The starting design was an antibody Fv modelled against an AsnC/Lrp ligand binding domain-containing transcription regulator from the TACK group of archaea.

Target sequence: MSWLVKACVLIKAVPTKMDNILRYLQGLPQVRKAYFVYGRFDIACFIEAGSPSEVAELTAKINSVEGVRSTETLMEA

Starting design: VH: EVQLVESGGGLVKPGGSLRLSCAASGFSFSDYWMSWVRQTPEKRLEWVATIDDDGSDTYFPDSVQGRFTISRDNAKNSLYLQMNSLRAEDTAVYYCARSSKNIRGIGIWSWGQGTTVTVSS VL: DIVMTQTPLSLSVTPGQPASISCKSSQSLLDDGGLTSLNWYLQKPGQSPQLLIYLVSDRASGVPDRFSGSGSGTDFTLKISRVEAEDVGVYYCLQGTHLPPTFGGGTKVEIK

Backbone model:
């Protein structure tokens, strides 16, 4: 039985830190894909996790990375 | 849950070839980089190959460069390792693995059950 | 290639007691972006390796909090605060900062 929680974490970032943030995201077990985007946010990060609490823990870690200004997490129903 | 099932191992003479397969399920296979890692009879773990998400870039250590080819079929959720010019030192259990999307920060996340390759006269 | 040296090669632990495993690299594992790709794996008897710790100190999903990782530069440690019977097996570190990624030689943990 597989349970899979999917989410998209939208990130606002300090411009000079965007490459470092993307590389950090690409080295995480839960991250499917991450891209630079244009608009209100700078990076879109798509994750698969074993539980909603794991999504919350990962989001907290992402918010603490140098250069991350804010995040918004969109959970898939 | 993530499942990775390797097949294609066997006994082969030095200089021979084998093709390993790995069937993946339980995750978005086409979004992830994949790797092969082997474990020798002495229980040492050695990285063997990495392939990016669409198969455009492949990476190998010097010990297998030119002899091994890694490929994937995202429509079939399958990963392959073609091993040519096999040597005794290639004897190992070969693991299929889900890996990080950064060659300068390689991590191995999920491991299959392994398939045994024995290279012997 | 980066040499990863694990010590001890084996250790025998009374259940409920702590265990500590060292992994030392021949070069710093800190990259130019401030990241250190040092991971720990447990291979239980008859099983494939499983991820315990990534990025030096982050626990993988489902890994109990009795496992902790620490270190920087060239010196890294995995600690088990209270060893349980299910923790028996061989522990490996992996550096992924430098190509090719390389594993330590393993540390066998047994119950006395």
């Amino acid at each position: 039985m597989s349970w899979l929680v999917k989410a998209c974490v939208l990130i606002k970032a300090v411009p000079t830190k965007m490459d470092n943030i993307l590389r950090y995201l690409q080295g995480l077990p839960q991250v499917r894909k991450a891209y630079f985007v244009y608009g209100r946010f700078d990076i879109a990060c798509f994750i698969e996790a074993g539980s909603p609490s794991e999504v919350a823990e990962l989001t907290a870690k992402i918010n603490s990375v140098e250069g991350v200004r804010s995040t918004e997490t969109l959970m898939e129903a | 849950e993530v499942q990775l099932v390797e097949s294609g191992g066997g006994l082969v003479k030095p200089g021979g070839s084998l093709r390993l397969s790995c069937a993946a399920s339980g995750f978005s296979f086409s979004d992830y980089w994949m790797s092969w890692v082997r474990q020798t009879p002495e229980k040492r773990l050695e990285w063997v190959a990495t392939i990016d998400d669409d198969g455009s870039d492949t990476y190998f250590p010097d010990s297998v460069q030119g002899r091994f080819t890694i490929s994937r079929d995202n429509a079939k959720n399958s990963l392959y390792l073609q091993m040519n010019s096999l040597r005794a030192e290639d004897t190992a259990v070969y693991y299929c693995a889900r890996s990080s999307k950064n060659i300068r920060g390689i991590g191995i996340w999920s491991w299959g059950q392994g398939t045994t390759v024995t290279v012997s006269s | 290639d980066i040499v990863m040296t694990q010590t001890p090669l084996s250790l025998s632990v009374t259940p409920g007691q702590p265990a500590s495993i060292s992994c030392k690299s021949s070069q710093s594992l800190l990259d130019d972006g401030g990241l250190t790709s040092l991971n720990w794996y447990l291979q239980k008897p008859g099983q494939s390796p499983q991820l315990l710790i990534y990025l030096v100190s982050d626990r993988a999903s489902g890994v109990p909090d009795r496992f902790s990782g620490s270190g920087s530069g060239t010196d890294f440690t995995l600690k088990i605060s209270r060893v349980e019977a299910e923790d028996v097996g061989v522990y490996y570190c992996l550096q992924g900062t430098h190509l090719p990624p390389t594993f330590g030689g393993g540390t066998k943990v047994e119950i006395k």

Every structure and every statement about binding here came from computation, not from experiment. Binder residues are prefixed HC (heavy chain) or LC (light chain) and numbered sequentially along each chain; residues without a prefix belong to the target.

The Fv sat across a target helix bearing R23, Y24, Q26 and G27, the loop from L28 to V31, and the strand that followed. In CDR-H1, HC D31 formed a salt bridge with R32, while HC Y32 lay against R32 and, like HC S28, hydrogen-bonded to E48. In CDR-H3, HC K101 hydrogen-bonded to the backbone of Q26 and R32, HC N102 and HC R104 lay by R23, and HC W109 covered G27, L28 and P29.

LC D31 and LC D32 formed salt bridges with R23. LC L35 rested against R23 and Y24, LC L55 against Y24, and the framework residue LC Y54 against P29. In CDR-L2, LC D58 paired with K61 and LC S61 hydrogen-bonded to E54.

## Variant 1

HC W109L + LC D58Y underperformed the starting design by a wide margin in silico. The mutations removed the broad ring covering G27, L28 and P29 and the carboxylate paired with K61. The complex could not be modelled reliably, so the new contacts were unknown. Leucine may have been too small for that surface, but this variant alone could not apportion the loss.

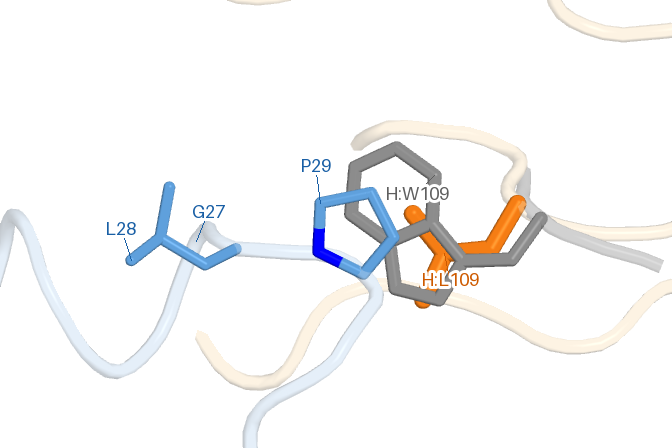
HC W109L is shown near G27, L28 and P29, with the old side chain in gray, the new one in orange and target residues in blue. Here and below, any dashes link polar atoms that lie close in one sampled model; the description keeps to bonds found in a majority of the models.

## Variant 2

HC K101Q + LC D58Y was predicted to be advantageous and became the best design so far. HC Q101 kept the backbone hydrogen bonds to Q26 and R32, added one to the V31 backbone and settled against Q26. A neutral amide plausibly suited the basic surroundings of R32 and K33 better than lysine had. LC Y58 traded the salt bridge for a hydrogen bond to Y24 and packing against Y24, L28 and K61.

Elsewhere, HC D53 gained a salt bridge with K33 and HC N102 a hydrogen bond to Q26, while HC S28 lost its bond to E48. The presence of LC D58Y here made HC W109L the likelier cause of the earlier loss.

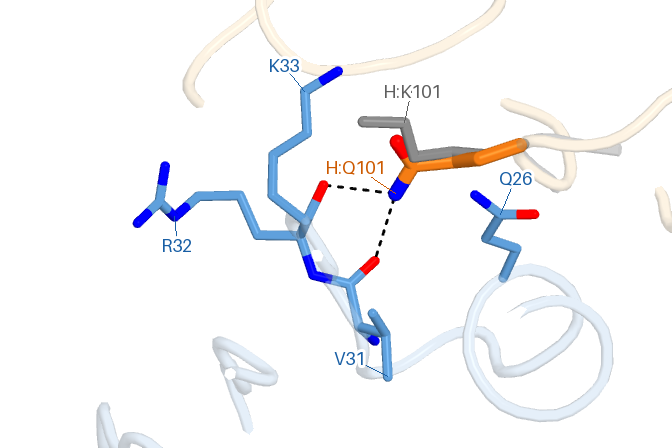
HC K101Q is shown with Q26, V31, R32 and K33.

## Variant 3

HC R98P + HC R104I was predicted to be severely damaging. HC R98 had grazed P29 and HC R104 had lain against R23; neither replacement kept a consistent contact. HC Q101 lost its bond to V31, HC N102 its bond to Q26, and HC W109 its contact with G27. New hydrogen bonds from HC E1 to S2 and from HC S28 to K6 and E48 suggested a shifted pose. Proline restricts the backbone and may have distorted CDR-H3 from its base.

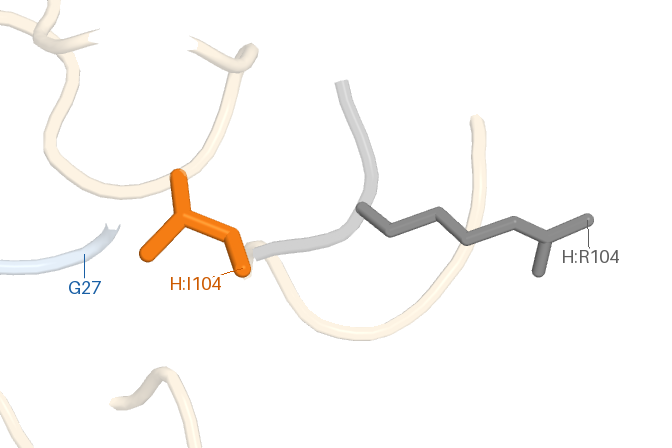
HC R104I is shown near G27, with the previous binder superposed on the new pose.

## Variant 4

In silico, HC S28H + HC Q101V greatly underperformed the best design so far and gave no dependable pose. HC S28 had only brushed R32 and E48, whereas HC Q101 had been engaged with Q26, V31 and R32. Valine is short and cannot hydrogen-bond through its side chain, which offered one explanation, although the bulkier histidine could also have interfered.

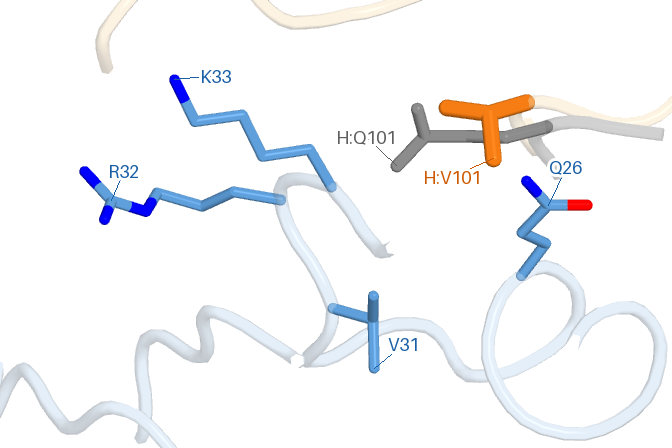
HC Q101V is shown with Q26, V31, R32 and K33.

## Variant 5

The prediction for HC D31R + LC G33R was strongly damaging, and the binding mode was left unresolved. HC D31 had formed a salt bridge with R32 and contacted K33, while LC G33 in CDR-L1 had lightly touched N20 and R23. Both mutations brought a large cation toward basic target residues, so charge repulsion and crowding were reasonable inferences.

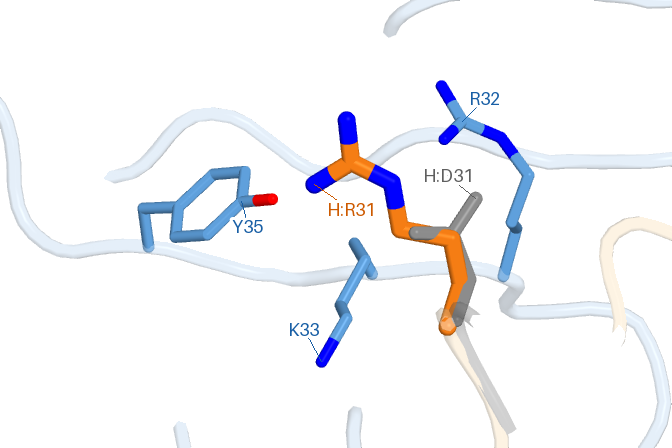
HC D31R is shown with R32, K33 and Y35, with the variant superposed on the earlier design's pose.

## Variant 6

HC Y32I + HC W109F outperformed the best design so far in silico and replaced it. HC I32 remained against R32 but gave up the tyrosine's hydrogen bond to E48, and HC S28 moved into contact with R32. HC F109 still covered L28 and P29, though no longer G27. The smaller hydrophobic side chains may have let the Fv seat more comfortably, but the contacts did not clearly account for the gain.

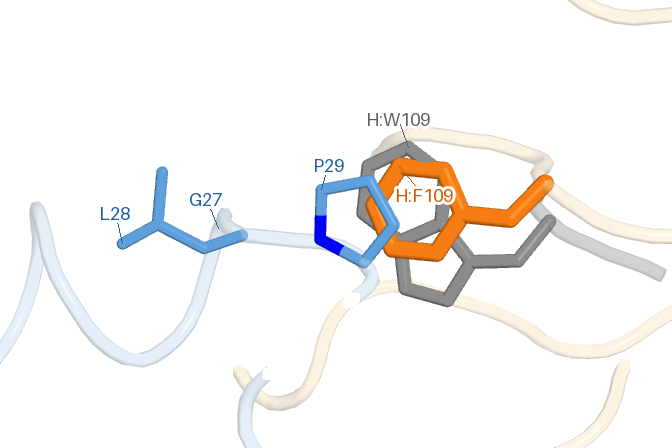
HC W109F is shown with G27, L28 and P29.

## Variant 7

LC D31G + LC G33N underperformed sharply in silico, with no trustworthy model of the complex. LC D31 had supplied a salt bridge to R23, and the backbone of LC G33 had hydrogen-bonded to N20. Removing the acid presumably left R23 less well compensated, while relocating a glycine could have reshaped CDR-L1.

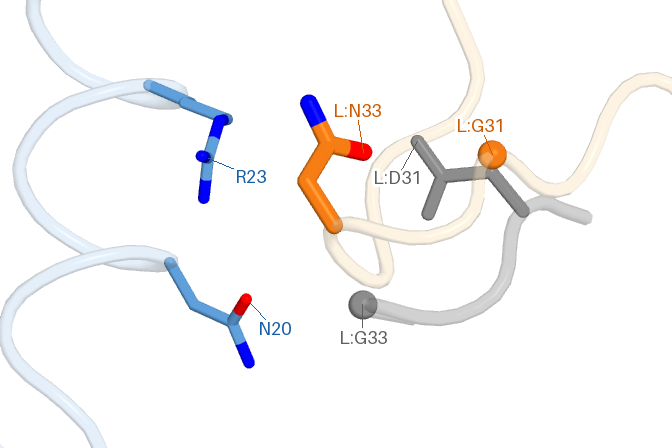
LC D31G + LC G33N is shown with N20 and R23.

## Variant 8

A large predicted loss followed HC R104F + LC L35S. HC F104 retained contact with R23 without the like-charge proximity of arginine. LC S35, however, reached neither R23 nor Y24, and packing of HC Q101 with Q26 and of HC N102 with R23 also disappeared. Serine probably left a gap where leucine had met the tyrosine ring and the arginine's aliphatic stem.

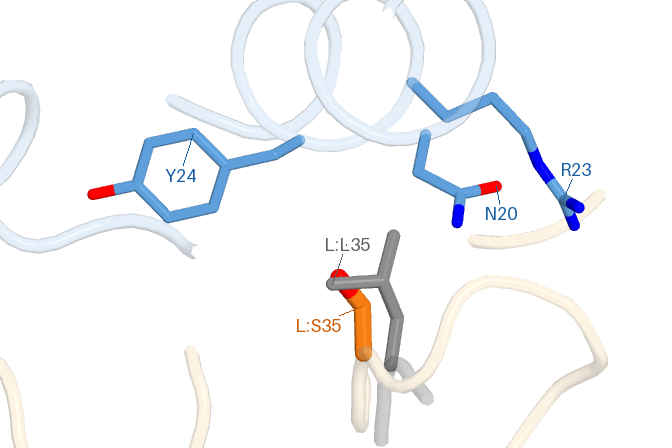
LC L35S is shown with N20, R23 and Y24.

## Variant 9

HC N102G + HC R104K was predicted to be damaging. HC N102 had lain against R23 and Q26 and hydrogen-bonded to Q26, all of which glycine forfeited. HC K104 preserved the positive charge but scarcely reached R23. Thinner coverage of the helix, perhaps with a more mobile CDR-H3, was a plausible cause.

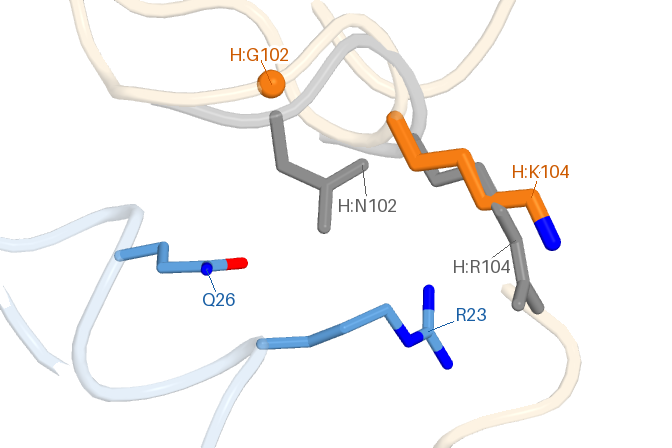
HC N102G + HC R104K is shown with R23 and Q26.

## Variant 10

LC G33R + LC Y58E fell far below the best design so far in silico. LC R33 lay against R23, bringing like charges together, and the backbone bond to N20 was gone. LC E58 formed a salt bridge with K61 but abandoned Y24 and L28. Packing by HC Q101 and HC N102 also diminished, and LC Y54 lost a hydrogen bond to Q30. Since LC G33R had also appeared in variant 5, arginine at this position was a recurring suspect.

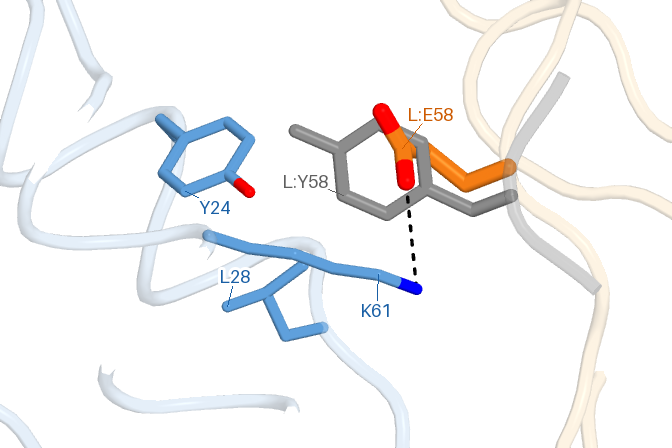
LC Y58E is shown with Y24, L28 and K61.

## Variant 11

HC D53Q + HC F109L was predicted to be highly damaging, and the Fv could not be placed with confidence. The mutations removed the CDR-H2 charge that had paired with K33 and the ring over L28 and P29. As in variant 1, leucine at HC 109 accompanied a large loss, consistent with a preference for a flat aromatic face, though the missing salt bridge could have contributed.

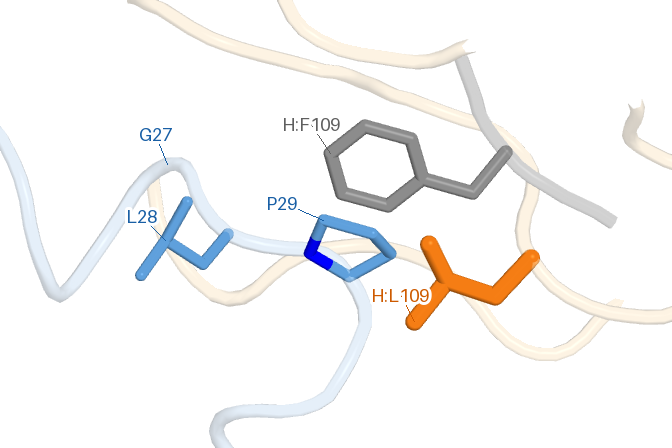
HC F109L is shown with G27, L28 and P29.

## Variant 12

With LC G34S + LC L55N, the design underperformed markedly in silico. LC S34 made marginal contact with Y24 and V65, where glycine had made none that persisted. LC N55 exchanged packing against Y24 for a hydrogen bond to the G27 backbone. That bond may have been poor compensation for hydrophobic cover of the ring, or CDR-L1 may have needed its glycine.

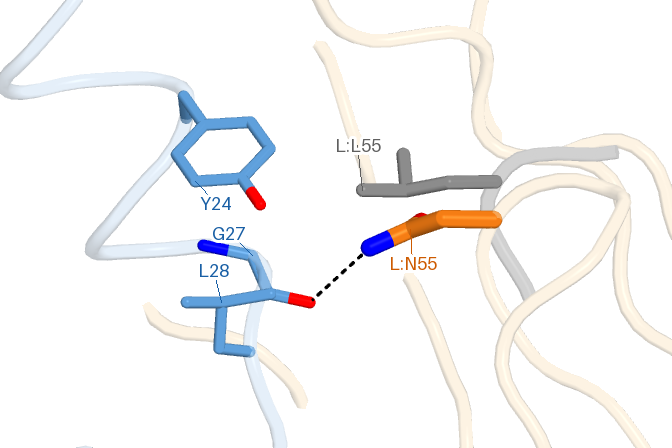
LC L55N is shown with Y24, G27 and L28.

## Variant 13

HC I32Y + HC Q101N was predicted to be very damaging. The restored HC Y32 contacted V31 and R32 and again hydrogen-bonded to E48, as did the HC S28 backbone. HC N101 kept the backbone bonds to Q26 and R32 but lost the V31 bond and the packing against Q26, and HC N102 withdrew from R23. Asparagine, one methylene shorter than glutamine, seemed to lack the necessary reach, although the reversion at HC 32 may have shared responsibility.

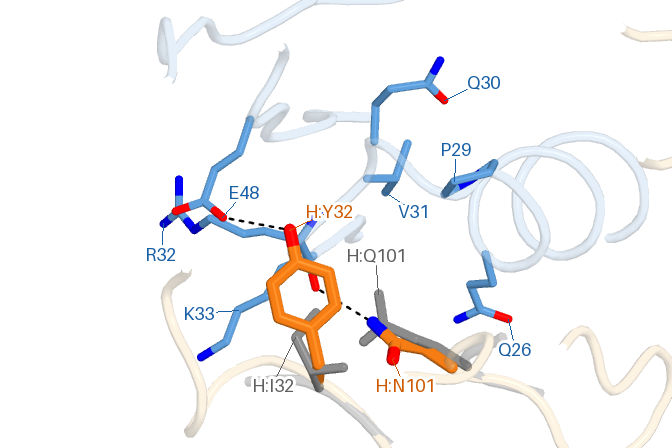
HC I32Y + HC Q101N is shown with Q26, P29, V31, R32 and E48.

## Variant 14

HC F109W + LC Y58D was predicted to be tolerated, performing about level with the best design so far, which was retained. HC W109 regained G27, while LC D58 recovered the K61 salt bridge at the expense of Y24 and L28. HC Q101 lost its packing against Q26. Either both reversions were near neutral or they offset each other. The result suggested that HC Q101 and HC I32, the only remaining differences from the start, together accounted for much of the progress.

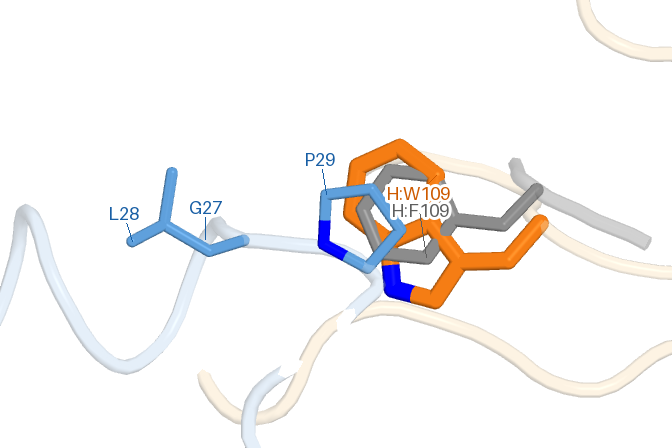
HC F109W is shown with G27, L28 and P29.

## Variant 15

HC R104Y + LC L35T underperformed in silico. HC Y104 stayed against R23, but LC T35 lost R23 and only skimmed Y24. HC N102 swapped its packing against R23 for a hydrogen bond to that residue's backbone. The loss was smaller than in variant 8, perhaps because threonine retained some of leucine's bulk, although the residue at HC 104 differed too.

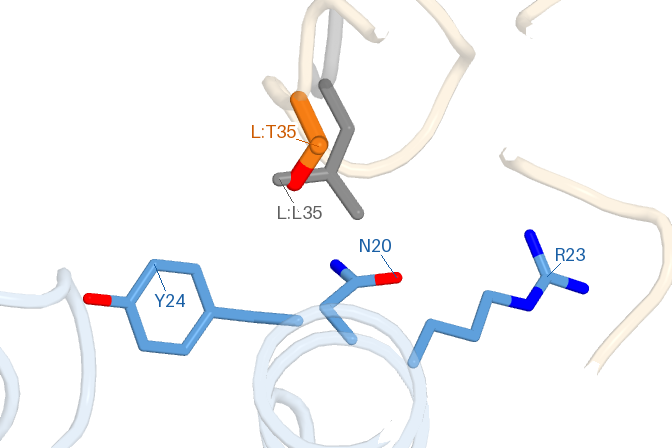
LC L35T is shown with N20, R23 and Y24.

## Variant 16

The CDR-H3 mutations HC G105N + HC I106F were predicted to be advantageous, giving a new best design so far. Neither original residue had engaged the target consistently. HC N105 now lay against R23 and hydrogen-bonded to its backbone, and HC F109 extended its contact to G27. HC F106 remained away from the target. The asparagine offered the more direct explanation, but the phenylalanine might have helped to position the loop.

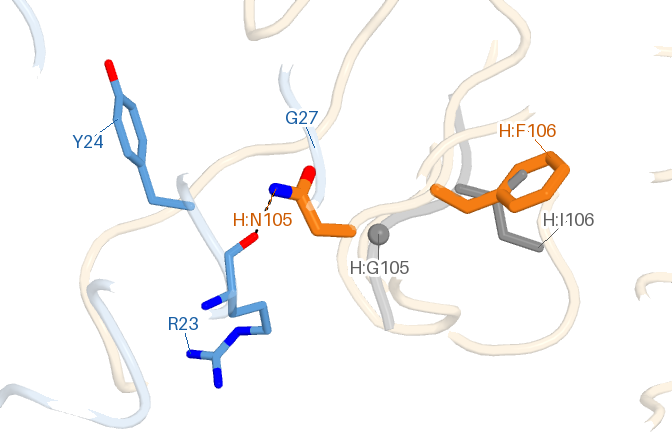
HC G105N + HC I106F is shown with R23, Y24 and G27.

## Variant 17

LC D32S + LC Y58F proved damaging in the prediction. LC D32 had by then been only loosely in touch with R23, and serine lost even that. LC F58 kept K61 but lost the hydrogen bond to Y24 and the packing against Y24 and L28. New hydrogen bonds from HC D31 and HC Q101 to K33 did not compensate. The hydroxyl may have held the ring in place, but variant 14 had tolerated losing tyrosine, so reduced negative charge near R23 was also a credible cause.

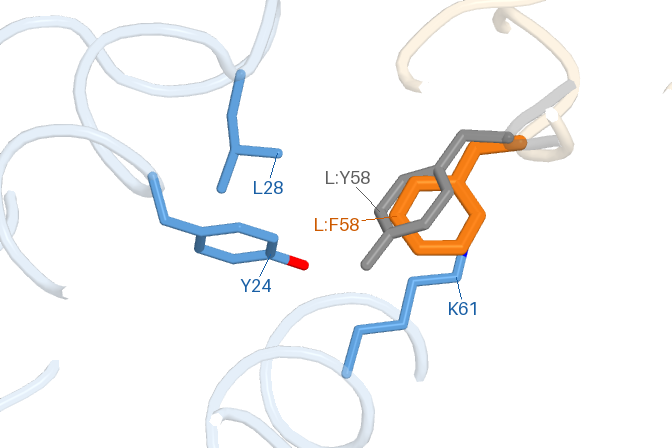
LC Y58F is shown with Y24, L28 and K61.

## Final design

Variant 16 was the best design overall, carrying HC Y32I + HC K101Q + HC G105N + HC I106F + HC W109F + LC D58Y. It far outperformed the start in silico, and its interface was modelled with confidence.

Final sequence: VH: EVQLVESGGGLVKPGGSLRLSCAASGFSFSDIWMSWVRQTPEKRLEWVATIDDDGSDTYFPDSVQGRFTISRDNAKNSLYLQMNSLRAEDTAVYYCARSSQNIRNFGIFSWGQGTTVTVSS VL: DIVMTQTPLSLSVTPGQPASISCKSSQSLLDDGGLTSLNWYLQKPGQSPQLLIYLVSYRASGVPDRFSGSGSGTDFTLKISRVEAEDVGVYYCLQGTHLPPTFGGGTKVEIK

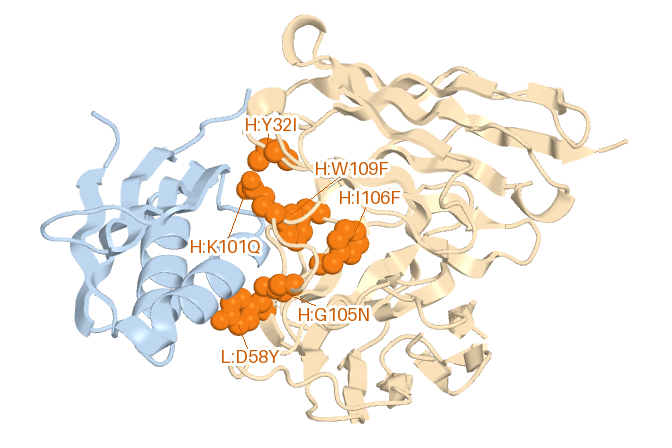
The whole final complex is shown with the target in pale blue, the binder in pale orange and the side chains that differ from the start as orange spheres.

## Preferences of the target

Because mutations were tested in pairs, preferences at individual positions remained inferences. The predictions favored acids facing the basic residues: HC D31 at R32, HC D53 at K33 and LC D31 at R23, possibly assisted by LC D32. Between these sites, they favored neutral amides, with HC Q101 reaching the backbone of Q26, V31 and R32, and HC N102 and HC N105 engaging the helix at Q26 and R23.

The surface from Y24 to P29 was best matched by hydrophobic cover: leucines at LC 35 and LC 55, LC Y54, and phenylalanine or tryptophan at HC 109. Tyrosine at LC 58 spanned Y24, L28 and K61, although aspartate was tolerated alongside HC W109. Isoleucine at HC 32 suited R32, and hydrogen bonds to E48 appeared dispensable.

The predictions disfavored variants that added arginine opposite R23 or R32, shortened HC Q101 or HC N102, put leucine at HC 109, or made the light-chain leucines small and polar. Variants that replaced LC G33, LC G34, HC R98 or HC R104 also fared worse, even though HC R104 had sat near a like charge.